# Side-chain substitutions in a minibinder against a SnoaL-like protein

The target, a bacterial SnoaL-like domain-containing protein: MNTDFAKEWLEAWNSHDLDKIMEHYSENIDFVSPIIQQMGINAEGKISNKSDLKDYFSKALQKYPDLHFELYHELKGANSTVLFYRSVNNSFSAEYMELNNEGKVSKVRAHYKFEK

The starting design, a 70-residue minibinder: GIFDKKFEDLTDEELKEIVYQLGDQLVEYFIEDRKELAGPEEVRREAEYEGYGIADEILEAARERIAAAQ

Backbone model:
């Protein structure tokens, strides 16, 4: 696993560079997040291909032009990681990710504590 | 509230609330991802072990970060 993954992932998001963000993700992504539901993209909160994921991230960057993630801790697994960070709307996130053999994210289960 | 505080200003009770609520969500995702692989009680037990294990590790690391900032 790339030991600098979390740093590069956060830098990509904090630069608002969609192409750099997308470089971290596999073509066959299994992405689940409550924000997908909240933004009205689909009822299941799921995205299963990189093209749809790019469209979602583009909309998220437009909705949150001041987006800035602050990493508190990364828990590394053999082929997975959990990022604990401050996310949009000052929320807290524990984002579970699996990485494939190329070091690309192939599965995401995003978790948030929101203010409501 | 906790959403307006710097991370280093969170009390231990506030930190536990955040981390264990996120841990609950991880456990539910692990249950859902595994429910077709094992029996219901075994799925829940394993999901709880992994999810709350992750939460405990995050909590300890967060406590260390806050203490270092003092």

The site lies mostly on the target's strands. It combines aromatic and aliphatic residues, including Tyr72, Leu75, Phe84, Phe92 and Tyr96, with charged ones such as Glu70, Lys107 and Lys113. The binder covers it with two helices and an N-terminal loop.

All structures and binding effects here are computed predictions, not measurements. Each step makes one or more substitutions in the incumbent, the best design so far, and is judged against it.

## Step 1: F7I

Q: What happens when isoleucine replaces Phe7 in the binder's loop?

A: Predicted affinity stays about the same, so the starting design remains the incumbent. Isoleucine rests against the target's Tyr72 and Phe84 as the ring does, which suggests that this patch does not require an aromatic partner.

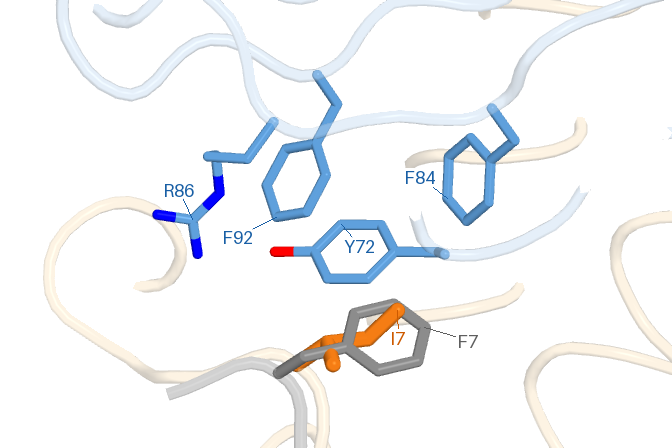
F7I, with the old side chain in gray, the new one in orange, and target residues Tyr72, Phe84, Arg86 and Phe92 in blue. Only one of the repeated predictions is pictured each time, with dashes for its possible hydrogen bonds; a bond that most other predictions lack is treated as absent in the text.

## Step 2: D33W+I54M

Q: How does D33W+I54M, one substitution in each binder helix, fare?

A: Predicted affinity decreases sharply, and the pair is dropped. In the incumbent, Asp33 forms a salt bridge with target Lys107, and Ile54 lies against target Leu75 and Val82. The variant cannot be placed reliably on the target. Losing the charge pair and adding bulk are plausible causes, but neither substitution can be singled out.

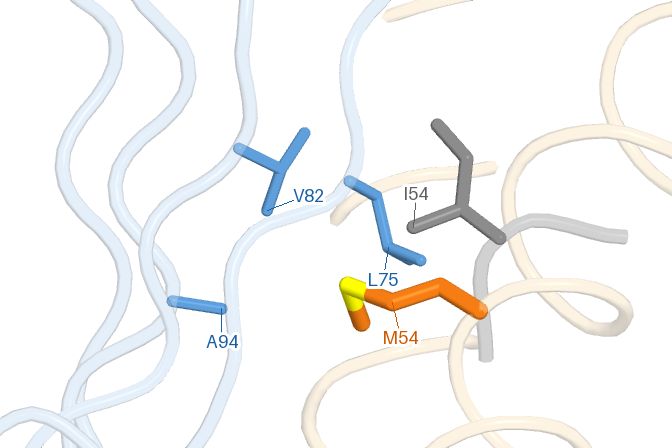
I54M with target residues Leu75, Val82 and Ala94.

## Step 3: K6R

Q: What does exchanging lysine for arginine in the binder's loop do?

A: The predicted effect is neutral, and Lys6 stays. Both residues are positively charged and only graze target Arg86, so the interface hardly changes.

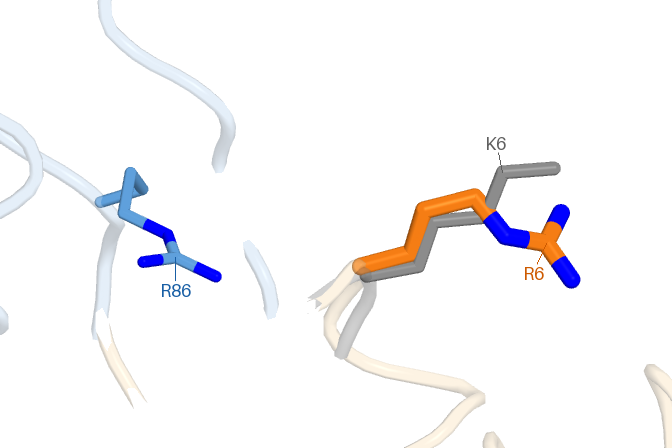
K6R beside target Arg86.

## Step 4: Q21D+Y29F

Q: What follows from Q21D+Y29F in the binder's first helix?

A: Predicted affinity increases greatly, making this the new incumbent. Binder Gln21 hydrogen-bonds to target Lys113, whereas the negatively charged Asp21 forms a salt bridge with it. Binder Tyr29 leans on target Arg109, while Phe29 also reaches Tyr96, Lys107 and His111, perhaps because the ring settles more closely without its hydroxyl. Either substitution, or both, could account for the gain.

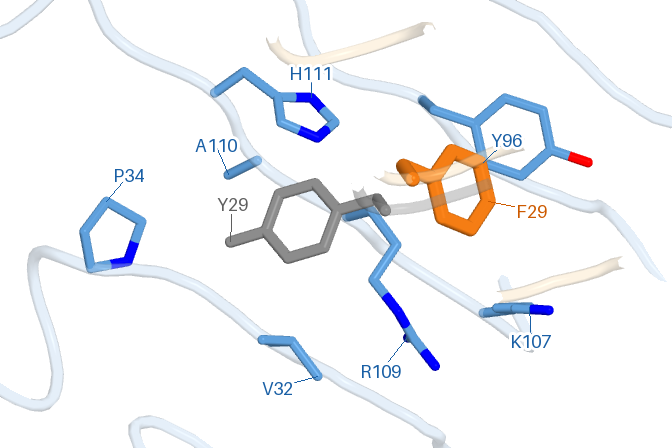
Y29F among target residues including Tyr96, Lys107, Arg109 and His111.

## Step 5: F7N+F29W

Q: How does the binder respond to a polar residue at position 7 and a larger ring at 29?

A: The predicted effect is strongly negative, and the incumbent stands. Its Phe7 touches the target's Tyr72, Phe84 and Phe92, and its Phe29 sits among target Tyr96, Lys107, Arg109 and His111. Asparagine may suit the aromatic patch poorly and tryptophan may be too large, but the variant yields no dependable model of the complex to check this.

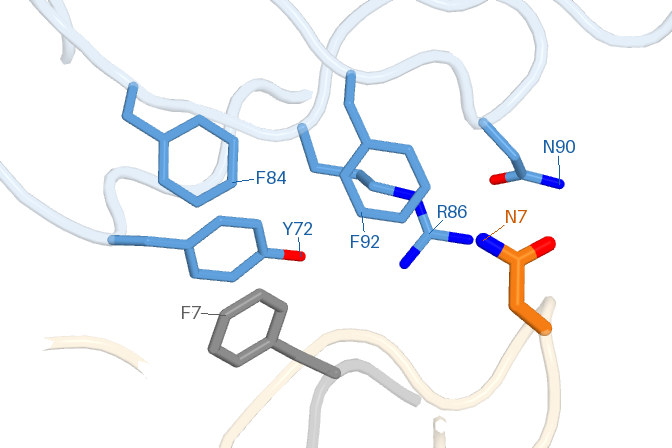
F7N, with the variant laid onto the earlier design's pose, near target Tyr72, Phe84 and Phe92.

## Step 6: I54L

Q: Does side-chain branching matter at position 54 in the binder's second helix?

A: Predicted affinity is essentially unchanged by I54L, and Ile54 is retained. Leucine keeps the contact with target Leu75 and gives up the one with Val82, apparently at little cost.

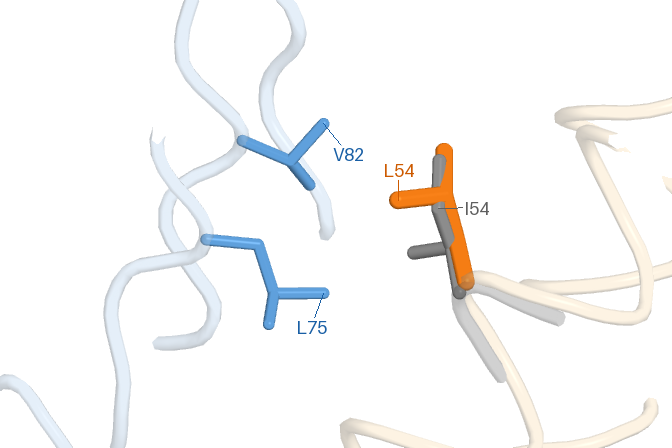
I54L next to target Leu75 and Val82.

## Step 7: G1S

Q: What comes of placing serine at the binder's N-terminus?

A: Predicted affinity increases, and G1S is carried forward. Glycine has no consistent contact with the target, while serine just brushes target Glu115. So faint a contact does not by itself explain the gain.

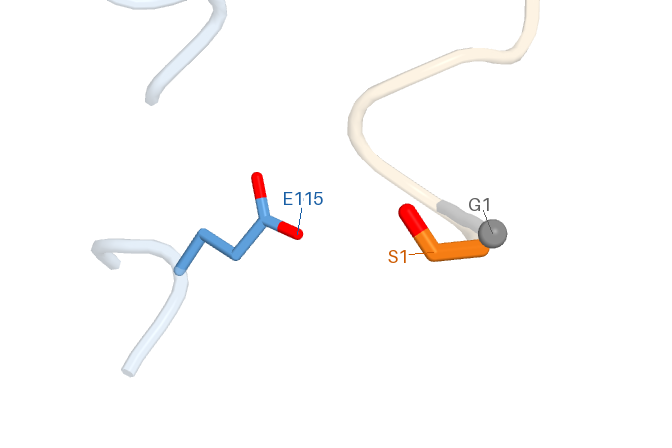
G1S near target Glu115.

## Step 8: R65E

Q: What if the charge at position 65 in the binder's second helix is reversed?

A: R65E brings a large decrease in predicted affinity and is discarded. Arg65 forms a salt bridge with target Glu70 and lies along target Tyr72. Glutamate loses the bridge and scarcely reaches the ring. Being shorter and of the same charge as Glu70, it probably suits this spot in neither length nor charge.

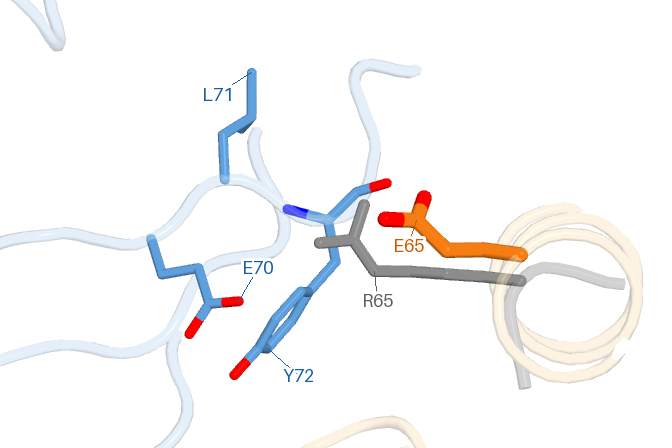
R65E with target Glu70, Leu71 and Tyr72.

## Step 9: F3K+F7I

Q: What is the result of replacing both phenylalanines in the binder's loop?

A: The predicted effect is negative, so the pair is not kept. Binder Phe3 nestles against the target's Asn90, Phe92, Lys113, Phe114 and Glu115, with backbone hydrogen bonds to Arg86 and Asn90. Lys3 makes only glancing contacts. Binder Ile7 keeps the partners of Phe7, which points to position 3 as the likelier cause.

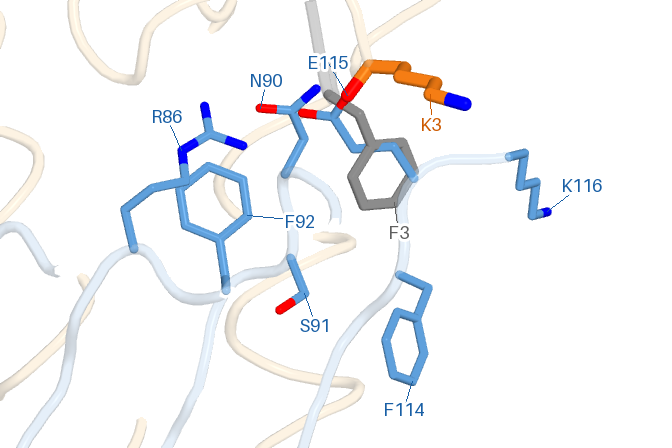
F3K with target residues including Arg86, Asn90, Phe92, Phe114 and Glu115.

## Step 10: A61E

Q: How does glutamate compare with alanine at position 61 in the binder's second helix?

A: Predicted affinity decreases steeply, and Ala61 stays. Both residues contact target His73, so the contacts offer no clear explanation. One possibility is that the space suits a methyl group and leaves a longer, charged side chain crowded or cut off from water.

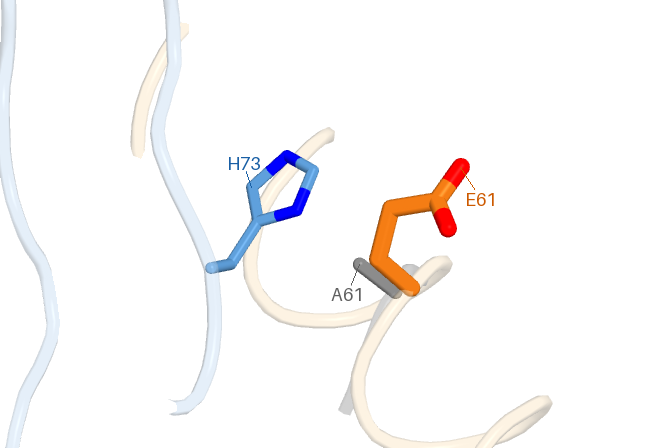
A61E beside target His73.

## Step 11: Q25I+F30Y

Q: What does Q25I+F30Y do in the binder's first helix?

A: It has a large negative predicted effect and is set aside. Binder Ile25 still touches target His111 but has no amide to reproduce the hydrogen bond from Gln25 to the backbone of target Tyr112. Binder Tyr30 only skims target Val82 and Tyr96, whereas Phe30 sits against Tyr96. Both losses may contribute.

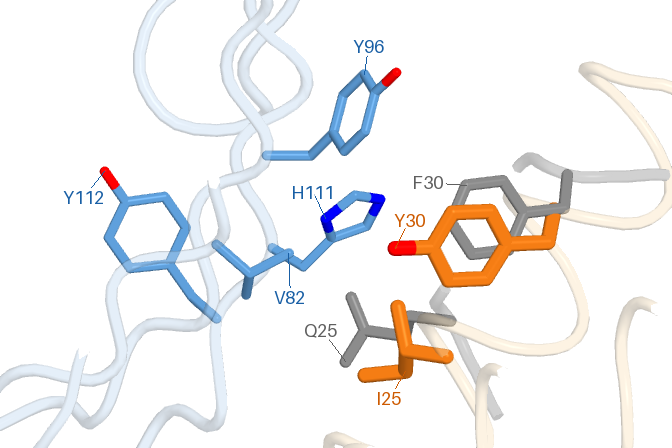
Q25I+F30Y with target Val82, Tyr96, His111 and Tyr112.

## Step 12: F3K+D33E

Q: How does the binder fare when F3K is paired with a longer acid at position 33?

A: Predicted affinity decreases greatly, leaving the incumbent in place. Like Asp33, binder Glu33 pairs with target Lys107 and sits near the like-charged target Glu98. Binder Lys3 holds on to target Asn90 but loses the other partners of Phe3. The contacts again implicate position 3, though a cost from D33E cannot be excluded.

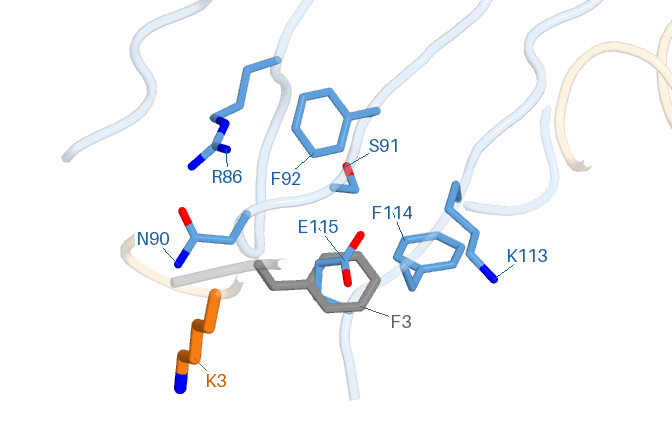
F3K among target residues including Asn90, Phe92, Lys113 and Phe114.

## Step 13: F7I

Q: What does F7I do alone, now that the binder carries Ser1, Asp21 and Phe29?

A: The predicted effect is positive, and the variant becomes the incumbent. Ile7 stays against target Tyr72 and Phe84 and lets go of Phe92, which does not explain the gain. The same substitution is neutral in step 1, so its value seems to depend on the surrounding sequence. This variant also differs from that of step 9 only at position 3, tying that earlier loss to F3K.

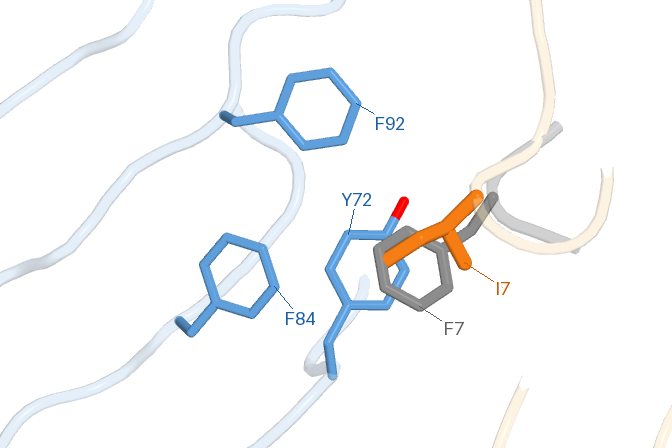
F7I with target Tyr72, Phe84 and Phe92.

## Step 14: F3L+D4V

Q: What happens with aliphatic residues at positions 3 and 4 of the binder's loop?

A: A large decrease in predicted affinity follows, and neither substitution is adopted. Binder Leu3 makes no lasting target contact, forfeiting both the packing and the backbone hydrogen bonds of Phe3. Position 4 only grazes target Arg86 and Asn90 before and after. Hydrophobicity alone therefore seems insufficient at position 3, although valine might also reshape the loop.

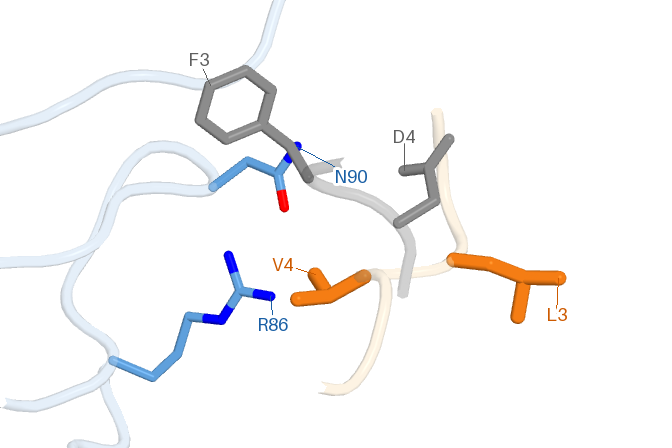
F3L+D4V, with the old binder laid onto the new pose, near target Arg86 and Asn90.

## Step 15: L26V+F29Y

Q: What if the binder's first helix takes valine at position 26 and returns to tyrosine at 29?

A: The predicted effect is strongly negative, so the incumbent holds. Binder Val26 touches target His111, as Leu26 does. Binder Tyr29 keeps target Arg109 and His111 but trades Tyr96 and Lys107 for Val32. The hydroxyl may displace the ring, and the branched valine may fit the helix less well.

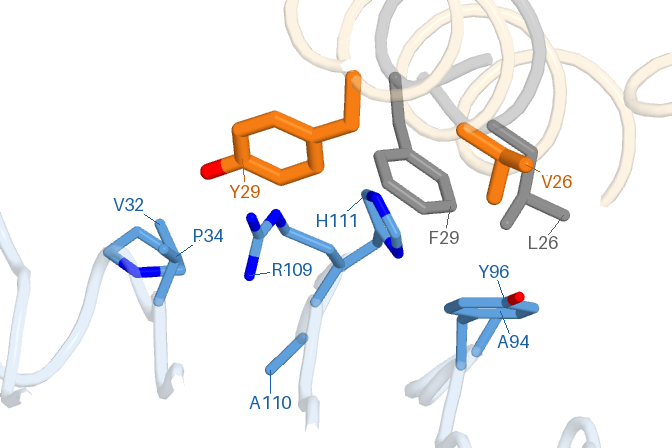
L26V+F29Y with target residues including Val32, Tyr96, Arg109 and His111.

## Step 16: L26V+F29W

Q: How does L26V fare alongside tryptophan at binder position 29?

A: Predicted affinity again decreases sharply, and the pair is rejected. Trp29 makes the same trade as tyrosine, leaving target Tyr96 and Lys107 for Val32, while binder Val26 stays on target His111. Rings larger than phenylalanine may fit poorly here, but this step and the previous one share L26V, which could account for both results.

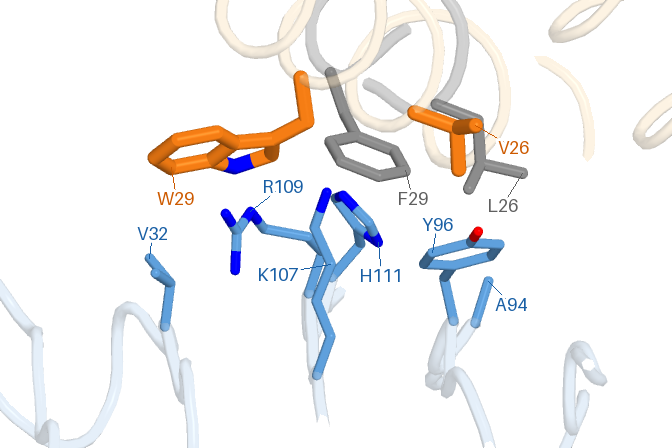
L26V+F29W with target residues including Val32, Tyr96, Lys107 and His111.

## Step 17: Q25N

Q: What does shortening binder Gln25 by one methylene group do?

A: Q25N has a large negative predicted effect, and glutamine stays. Asn25 still meets target His111 but loses the hydrogen bond to the backbone of target Tyr112. Isoleucine loses the same bond in step 11, suggesting that this position needs both an amide and enough length to deliver it.

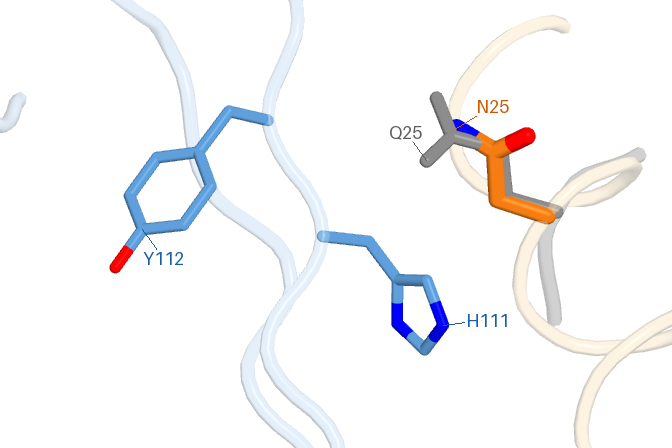
Q25N beside target His111 and Tyr112.

## What this target wants from a binder

The best design overall comes from step 13 and carries G1S+F7I+Q21D+Y29F. Its predicted affinity is far higher than that of the start, and its interface is modelled with confidence.

Its sequence: SIFDKKIEDLTDEELKEIVYDLGDQLVEFFIEDRKELAGPEEVRREAEYEGYGIADEILEAARERIAAAQ

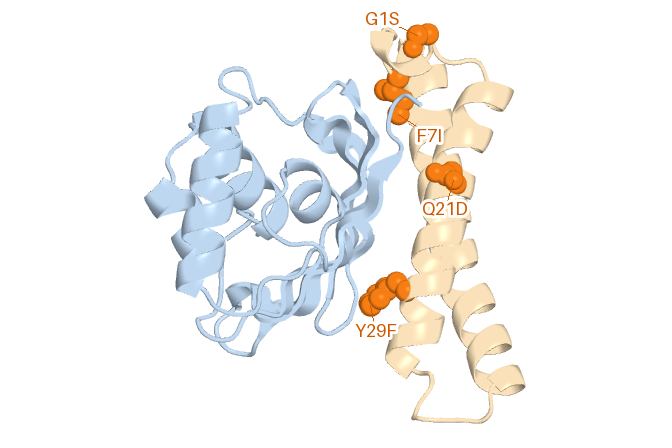
The whole final complex, with the target in pale blue, the binder in pale orange and the side chains that differ from the start as orange spheres.

In the binder's loop, the predictions favor phenylalanine at position 3, lying against target Phe92 and Phe114, and a hydrophobic residue at 7 facing target Tyr72 and Phe84. Isoleucine is preferred there in the final sequence, as is serine at position 1, for reasons the contacts leave open.

In the first helix, they favor Gln25, which reaches the backbone of target Tyr112, and the combination of Asp21 opposite target Lys113 with Phe29 beside target Tyr96. Binder Leu26, Phe30 and Asp33 are best retained, although each is only ever changed as part of a pair.

In the second helix, they favor a small residue at 61 against target His73 and arginine at 65 opposite target Glu70. Position 54 accepts isoleucine or leucine.

The predictions disfavor glutamate at binder positions 61 and 65, a shorter amide at 25 and loss of the ring at 3. Less certainly, since the evidence comes from paired substitutions, they also argue against asparagine at 7 and a ring larger than phenylalanine at 29.